# Interface edits in a nanobody designed against THEM4

The target was the acyl-coenzyme A thioesterase THEM4 from Lachnospiraceae, and the sequence used may represent one domain of it. The site lay mainly across β-strands, with adjoining loops, and mixed acidic and aromatic side chains.

Target sequence: MTEKVQFKHCFVCGPENPIGLHVPIEEGDKKAWCRWTAGEDFAGYTNVLHGGIMASIMDDLMAHATYSLGIEVVTAHLEMDYKSPAYIGDELDCEAHVTDVGKGRSMRLEGTIYCGDRLVVQARSVMVIVAHFGEDKK

Starting nanobody: QVQLQESGGGLVQPGGSLRLSCAASGSDISLYRMGWYRQAPGKQRELVAAISSAGMTVYADSVKGRFTISRDNAKNTVYLQMNSLKPEDTAVYYCTAVKLMSEPRYWGQGTQVTVSS

Computed backbone of the complex, before any changes:
């Protein structure tokens, strides 16, 4: 197993967080995605998934989208455009990818959440590089 | 700008198979959500299948288990494998593409699929 101590208690993907979402995140080259079903414990208004839950999933996905570059990031900016509501029981297809690697320590990302073919969220972010895995400790 | 060109339509007997292709040009489709819609005479255009840039797929209930969408980003092409075809599948099939964020949805010109005995 790889060293993943800072990920074990992540609210979104951490397997050891007892109150976490336990989202099964997949990673590719500068992208990340997941399929996640909205549970009733995450409602905002009756039968409507809380918008903050979707924001947390997008934030974590966008970090995971950078991991193929061998870097650890923090979020400097996250925009969420809520195009339609998500309801409890909806199966959500979420994805994010890197759109631009800035000159300094910043990166831009974009992402979406769909339910079927219905667009639920469009998102964009700025992430700041805070470490390279294995390098910044030398 | 993305340009989409469908091919592979035609006349087929019930129970038969067809494979539609959608060749894209003008942009690399790797960051696009791609899809197939169809429109039968007298009906509204409806989703058949979609595939995200990450490869996640969705299908209309009427085609699940019979149709498969796939993409080959190296060839800039999307496919729809249609098996166990029924007369109800008769329609013009349109390829679509939408990129994340501000680009509009793009449409091909359509290809006719006719399933008749």
């Amino acid at each position: 197993m790889t060293e993943k101590v800072q990920f074990k208690h992540c609210f979104v993907c951490g397997p050891e967080n007892p109150i976490g979402l336990h989202v099964p995140i997949e990673e590719g080259d500068k992208k990340a995605w997941c399929r996640w079903t909205a549970g009733e414990d995450f409602a905002g208004y009756t039968n409507v998934l809380h918008g903050g839950i979707m924001a947390s999933i997008m934030d974590d996905l966008m970090a995971h989208a950078t991991y193929s570059l061998g870097i650890e990031v923090v979020t400097a900016h996250l925009e969420m455009d809520y195009k339609s509501p998500a309801y409890i029981g909806d199966e959500l297809d979420c994805e994010a990818h890197v759109t631009d690697v800035g000159k300094g320590r910043s990166m831009r990302l974009e992402g979406t959440i769909y339910c079927g073919d219905r667009l639920v969220v469009q998102a964009r972010s700025v992430m700041v590089i805070v470490a390279h895995f294995g390098e910044d400790k030398k | 700008q993305v340009q989409l060109q469908e091919s592979g339509g035609g006349l087929v007997q019930p129970g038969g198979s067809l494979r539609l292709s959608c060749a894209a040009s003008g942009s690399d489709i790797s960051l696009y959500r791609m899809g197939w819609y169809r429109q039968a005479p007298g009906k509204q255009r409806e989703l058949v299948a979609a595939i995200s840039s990450a490869g996640m797929t969705v299908y209309a209930d009427s085609v699940k288990g019979r149709f498969t969408i796939s993409r080959d980003n190296a060839k800039n092409t999307v496919y729809l494998q249609m098996n166990s075809l029924k007369p109800e599948d008769t329609a013009v099939y349109y390829c679509t593409a939408v990129k994340l964020m501000s680009e509009p949805r793009y449409w091909g010109q359509g290809t006719q699929v006719t399933v008749s005995s």

All structures, and all gains, losses and neutral effects described here, were computed rather than measured. Numbering is sequential along each chain and follows no antibody scheme. Target residues are labelled as such, and all others belong to the nanobody.

## 1. A54->K and M101->N

Combining A54->K in CDR2 with M101->N in CDR3 made predicted affinity fall sharply. A54 had rested against target W33, its backbone hydrogen-bonded to target E95, while M101 had lain against target E110, Q122 and A123. The variant could not be placed reliably, so neither the added bulk nor the shorter polar side chain could be singled out. The starting design remained the current lead.

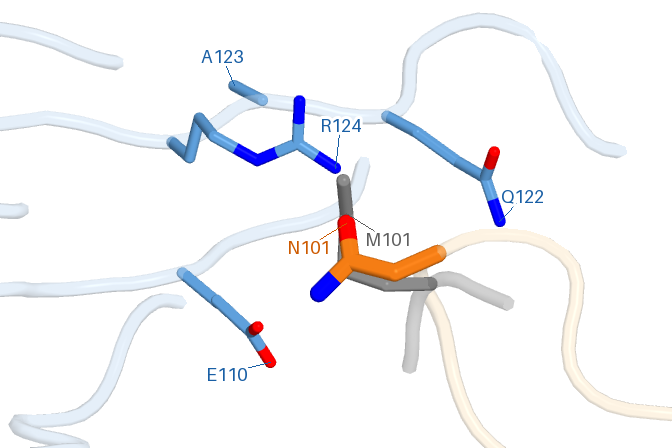
M101->N is overlaid on the earlier pose near target E110, Q122 and A123, with the old side chain gray, the new one orange and target residues blue. Each close-up shows one of several predicted models, with close polar atoms joined by dashes; the text goes by what most predictions agree on, which may be fewer bonds.

## 2. D28->S and S52->A

With D28->S in CDR1 and S52->A in CDR2, the design came out ahead in the prediction and became the current lead. Position 28 had no stable contact before or after. Removing the hydroxyl at 52 ended a hydrogen bond to target E95, and S53 lost its own, but A54 and L100 now packed against that glutamate. Packing may have suited it better, or removing a negative charge may have helped at an acidic site.

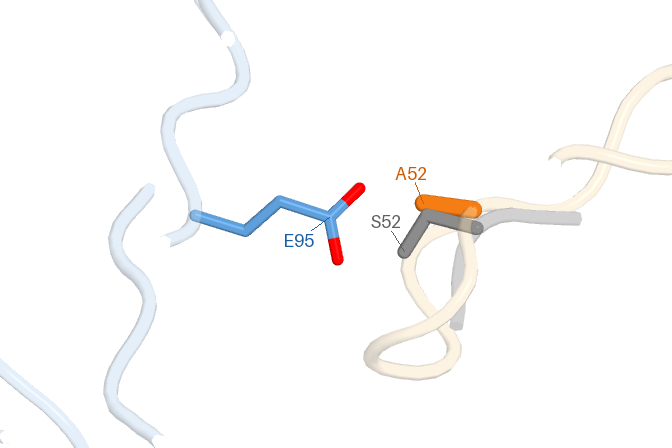
S52->A is shown beside target E95.

## 3. M56->I and V58->T

The CDR2 edits M56->I and V58->T were together predicted to be strongly deleterious. M56 had covered target W33 and D93, and V58 had met target G116. The edits introduced branching at 56 and a hydroxyl at 58, but no dependable complex emerged to explain the loss.

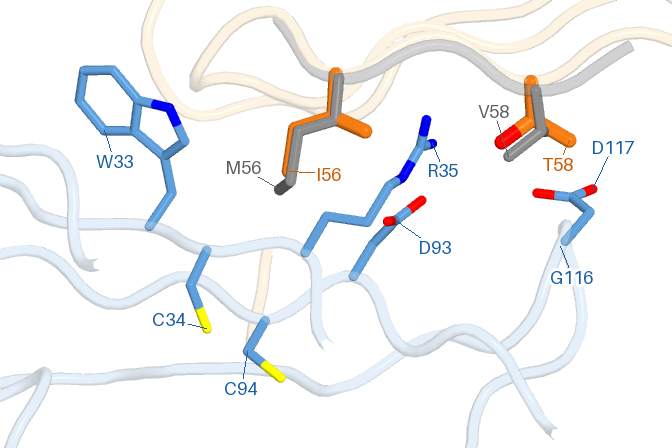
M56->I and V58->T are shown with target W33, D93 and G116.

## 4. M56->R and M101->I

A variant carrying M56->R and M101->I was predicted to bind far worse. Both methionines had supplied flexible nonpolar surface, one to target W33 and D93, the other to target E110 and Q122. A charged or branched replacement may have fitted poorly, although the variant's placement was too uncertain to tell.

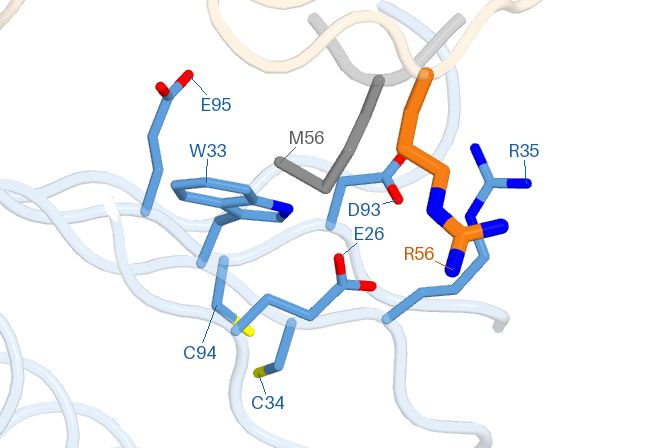
M56->R is shown near target W33, R35 and D93.

## 5. L31->S and S102->T

Predicted affinity fell steeply after L31->S in CDR1 and S102->T in CDR3. Leucine had leaned on the ring of target H97, whereas the small serine found no lasting partner. Position 102 lost its marginal contact with target Q122, L100 left target E95, and the salt bridge from E103 to target K83 broke. Loss of nonpolar cover over the histidine plausibly contributed.

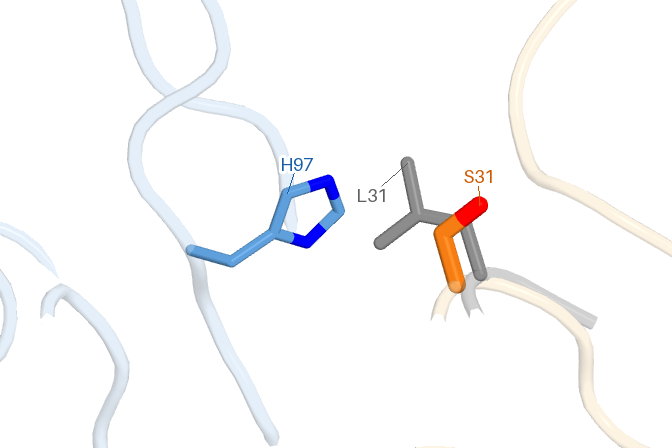
L31->S is shown beside target H97.

## 6. L31->F and A52->S

Pairing L31->F with the reversion A52->S left the design behind in the prediction. Phenylalanine kept the contact with target H97. S52 and S53 again hydrogen-bonded to target E95, which M56 now touched in place of L100, and E103 lost its salt bridge to target K83. As in step 2, the serine hydrogen bonds accompanied the less favored design.

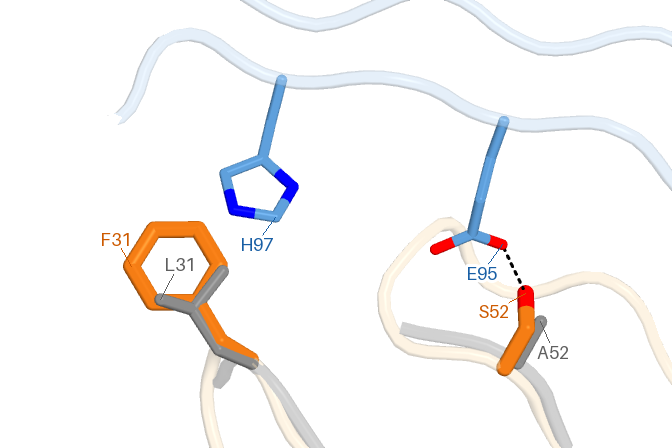
L31->F and A52->S are shown with target H97 and E95.

## 7. A52->G and L100->V

The combination of A52->G and the CDR3 edit L100->V was predicted to bind much worse. Glycine, like alanine, only grazed target E95, although S53 gained hydrogen bonds to it. Valine kept the leucine's contact with target T112 but exchanged target E95 for target E110. Its shorter reach, or a more flexible CDR2, may have outweighed the new bonds.

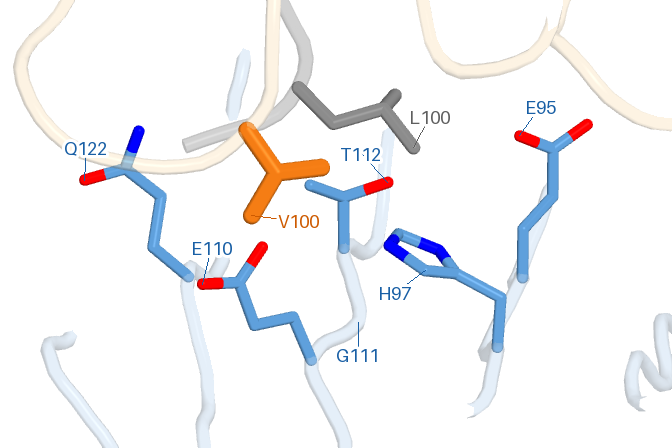
L100->V is shown among target E95, H97, E110 and T112.

## 8. M101->Q and S102->D

Predicted affinity fell with the adjacent CDR3 edits M101->Q and S102->D. Glutamine gave up the methionine's packing against target E110 and Q122, instead touching target L119 and forming a backbone hydrogen bond to target Q122. Aspartate added a hydrogen bond to target Q122 and a salt bridge to target R124. However, the salt bridges from E103 to target K83 and from R105 to target D117 disappeared, suggesting that the loop gained new partners at the expense of existing ones.

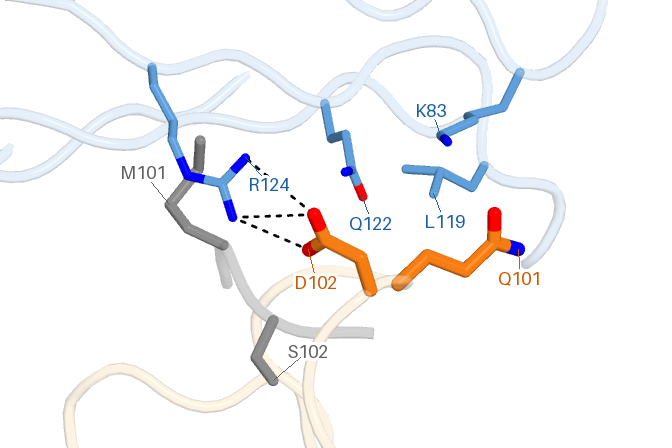
M101->Q and S102->D are shown near target K83, L119, Q122 and R124, with the earlier binder overlaid on the new pose.

## 9. V58->T and M101->G

Together, V58->T and M101->G were predicted to be deleterious. Threonine, similar in shape to valine, preserved the contact with target G116. Glycine had no side chain to replace the methionine's packing and merely skimmed the surface, a likely cost. L100 moved from target E95 to target H97 and E110, and E103 lost its salt bridge.

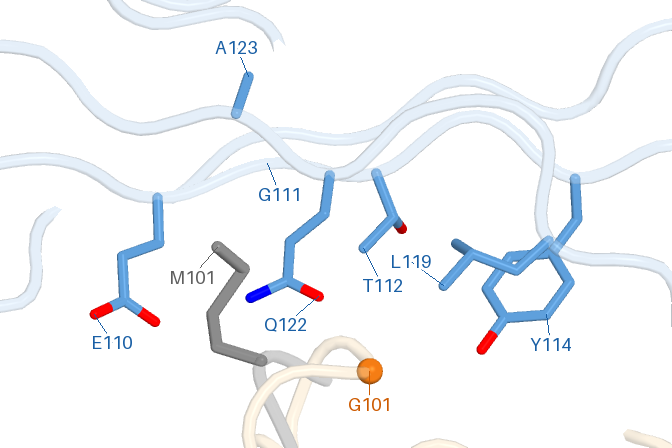
M101->G is shown near target E110, T112, Y114, L119 and Q122.

## 10. M56->I and P104->E

After M56->I in CDR2 and P104->E in CDR3, predicted affinity rose, and both edits joined the current lead. Isoleucine retained nonpolar contact with target W33 and D93, while neither residue at 104 engaged the target steadily. Elsewhere, L100 added packing against target H97 and E110, and E103 against target K83. Replacing the rigid proline may have let CDR3 settle more closely, although the edits were not tested separately. The result also showed that isoleucine at 56, part of step 3, could be accommodated.

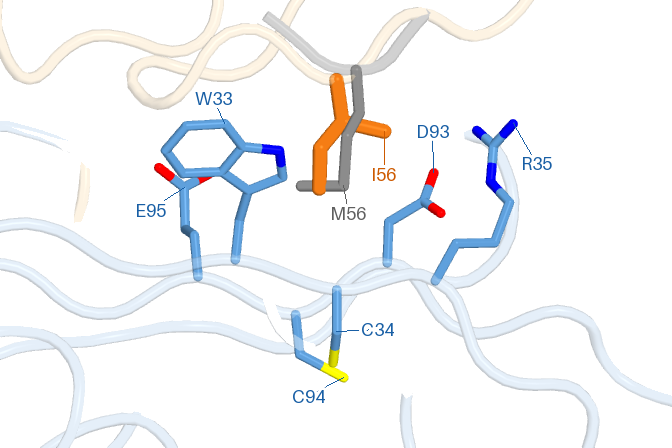
M56->I is shown beside target W33 and D93.

## 11. V98->K and L100->V

The CDR3 pair V98->K and L100->V came out far behind the new lead in the prediction. Like the valine before it, lysine only brushed target Y114, and its charge gained no salt bridge. L100 had spanned target E95, H97, E110 and T112, but V100 kept only the histidine and added a backbone hydrogen bond to target Q122. M101 and E103 also lost packing. Taken with step 7, this suggested that leucine's length mattered.

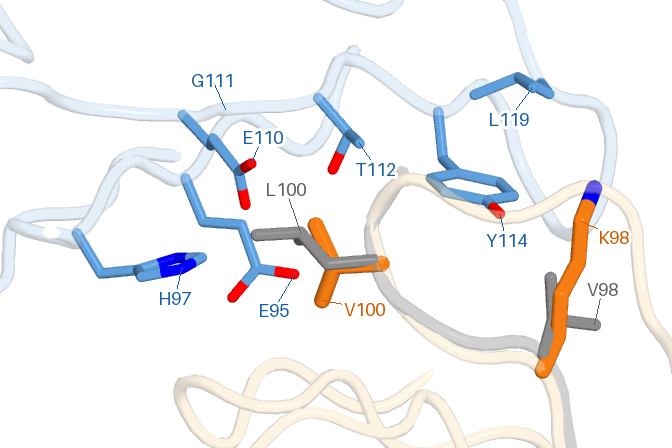
V98->K and L100->V are shown with target E95, H97, T112, Y114 and L119.

## 12. R33->V and A52->S

Introducing R33->V in CDR1 alongside A52->S caused a large fall in predicted affinity. R33 had lain against target Y114, hydrogen-bonded to the backbone of target G116 and formed a salt bridge with target D117. A valine side chain could supply neither polar interaction. No reliable pose was obtained, so whether serine regained its bond to target E95 was unknown.

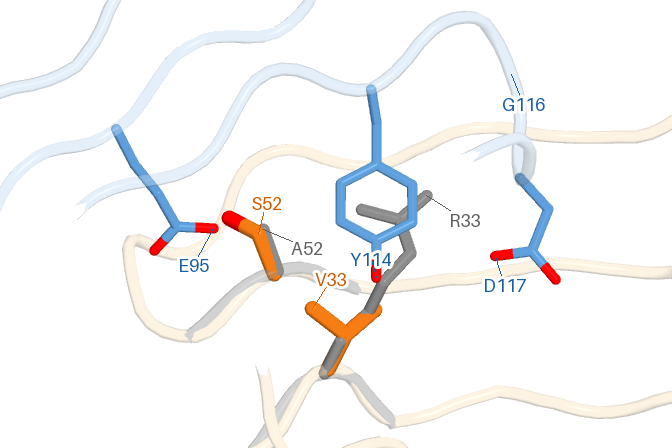
R33->V and A52->S are overlaid on the earlier pose near target E95, Y114, G116 and D117.

## 13. R33->H and S102->Y

With R33->H and S102->Y, the nanobody was predicted to bind far worse. Histidine, shorter than arginine and mostly uncharged, was probably a poor partner for target D117. Tyrosine added bulk where S102 had made a backbone hydrogen bond to target Q122. The modelled complex was too uncertain to reveal new contacts.

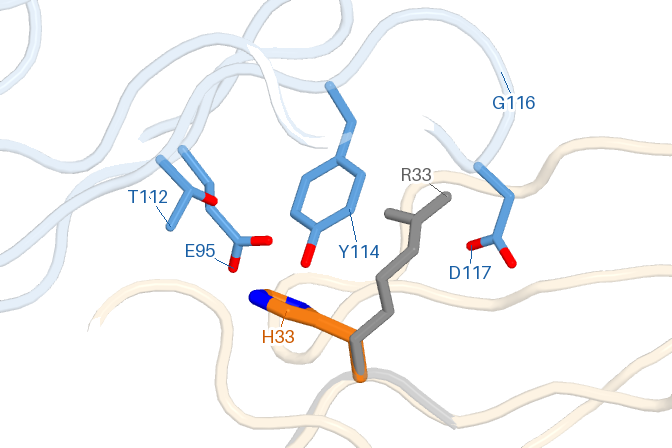
R33->H is overlaid on the earlier pose near target Y114, G116 and D117.

## 14. M101->T and R105->H

The CDR3 edits M101->T and R105->H were jointly predicted to be highly deleterious. Threonine remained well engaged, adding hydrogen bonds to target E110 and R124. Histidine, however, lost the arginine's salt bridge to target D117, while L100 withdrew from target E95 and T112. The added polar contacts apparently could not offset these losses.

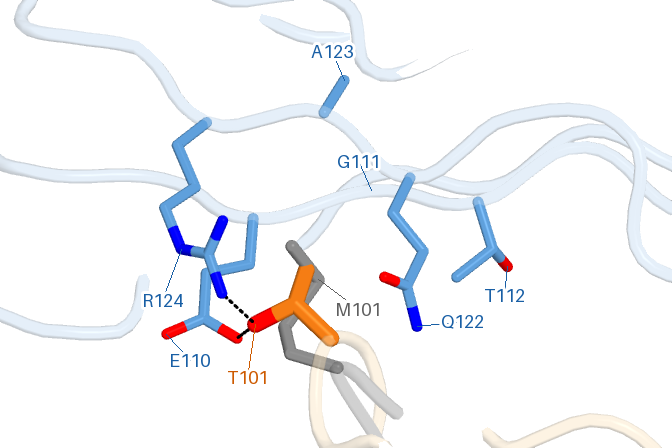
M101->T is shown with target E110, Q122 and R124.

## 15. A52->H and A54->Y

Enlarging both CDR2 alanines, through A52->H and A54->Y, put the design far behind in the prediction. Histidine reached target Y114 and hydrogen-bonded to target D93. Tyrosine still lay against target W33 and E95 but lacked the backbone hydrogen bond to the latter. L31, I56 and L100 each lost packing, suggesting that the rings disturbed the surrounding fit.

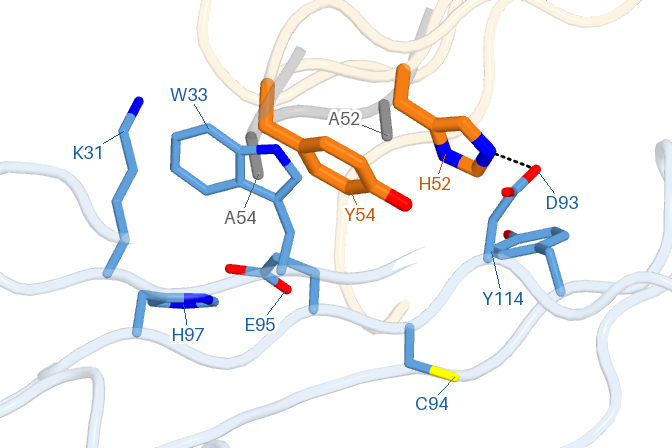
A52->H and A54->Y are shown with target W33, D93, E95 and Y114.

## 16. S53->V and S102->D

The pairing of S53->V in CDR2 with S102->D was predicted to be neutral and was not carried forward. Valine packed against target H97, which serine had scarcely reached, and aspartate preserved the backbone hydrogen bond to target Q122. M101 gained contact with target R124, but L31 left target H97 and L100 left target E95. Gains and losses appeared to cancel.

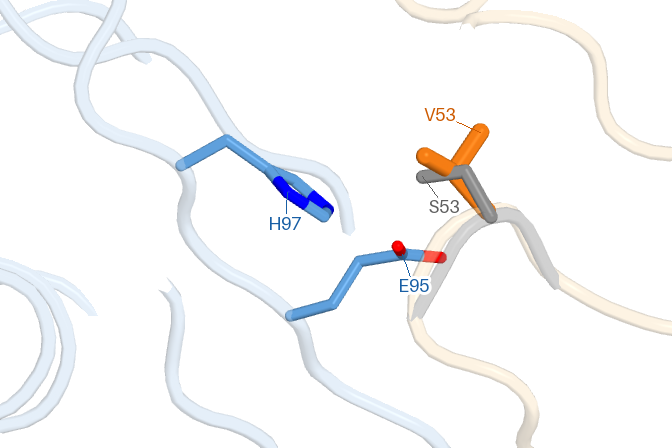
S53->V is shown beside target E95 and H97.

## 17. S53->N and M101->Q

Predicted affinity fell greatly with S53->N and M101->Q. Position 53 stayed at the margin of the interface. Glutamine hydrogen-bonded to target R124 and the backbone of target G111 and A123, but of the methionine's packing it retained only target E110. Its neighbor L100 lost target E95, H97 and E110, so hydrogen bonds again seemed a poor substitute for nonpolar coverage.

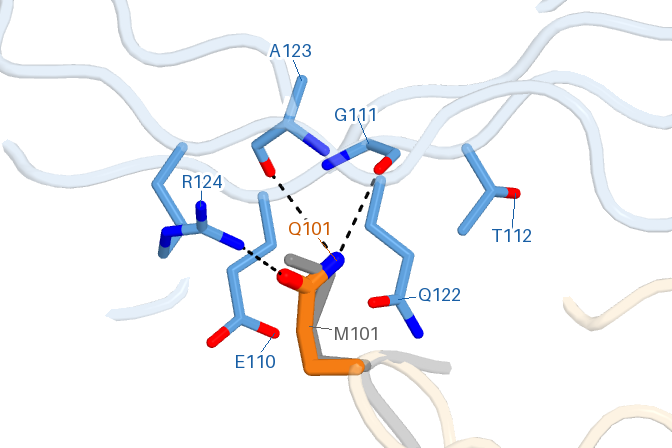
M101->Q is shown with target E110, G111, A123 and R124.

## 18. R33->N and A54->V

The variant bearing R33->N and A54->V was predicted to bind much worse. Asparagine lacked the length and charge that arginine had offered target D117, and valine added bulk beside target W33 and E95. As with the other replacements of R33, no trustworthy pose was found, leaving the cause uncertain.

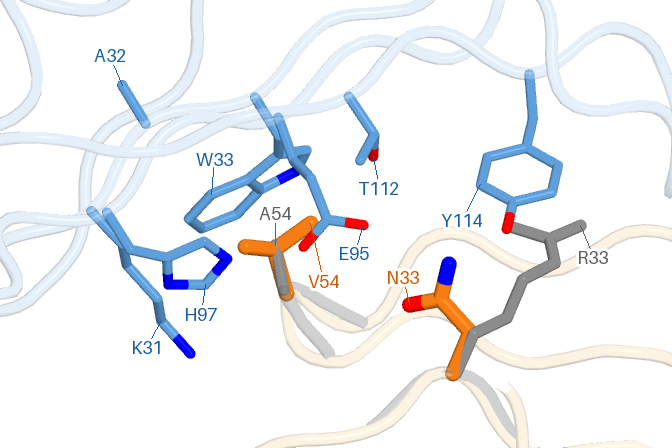
R33->N and A54->V are overlaid on the earlier pose near target W33, E95 and Y114.

## Final design and preferences of the site

The best design was the lead from step 10, carrying D28->S, S52->A, M56->I and P104->E. It was predicted to bind far better than the starting nanobody, with a confidently modelled interface.

Final nanobody: QVQLQESGGGLVQPGGSLRLSCAASGSSISLYRMGWYRQAPGKQRELVAAIASAGITVYADSVKGRFTISRDNAKNTVYLQMNSLKPEDTAVYYCTAVKLMSEERYWGQGTQVTVSS

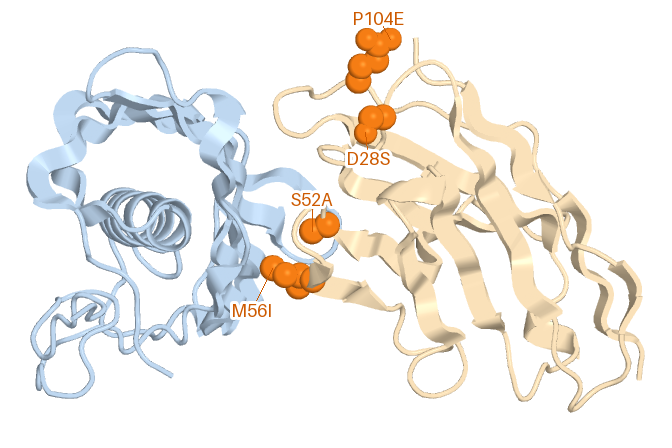
The final complex is shown with the target pale blue, the binder pale orange and side chains that differ from the start as orange spheres.

Because edits came in pairs, preferences at single positions remained inferences. The predictions favored long, positively charged side chains around target D117, supplied by R33 and R105 and supported by framework Y37 and L47. Across the strands they favored nonpolar coverage: L31 on target H97, I56 on target W33 and D93, L100 across target E95, H97, E110 and T112, and flexible M101 along target E110, Q122 and A123. Alanine suited positions 52 and 54. V58 against target G116, E103 paired with target K83, and backbone hydrogen bonds from A54, T57, M101 and S102 completed the interface.

The predictions disfavored designs that replaced R33, M101 or R105, shortened L31 or L100, or put bulky residues at 52 and 54. Extra hydrogen bonds brought no predicted benefit when existing packing or salt bridges were lost in exchange.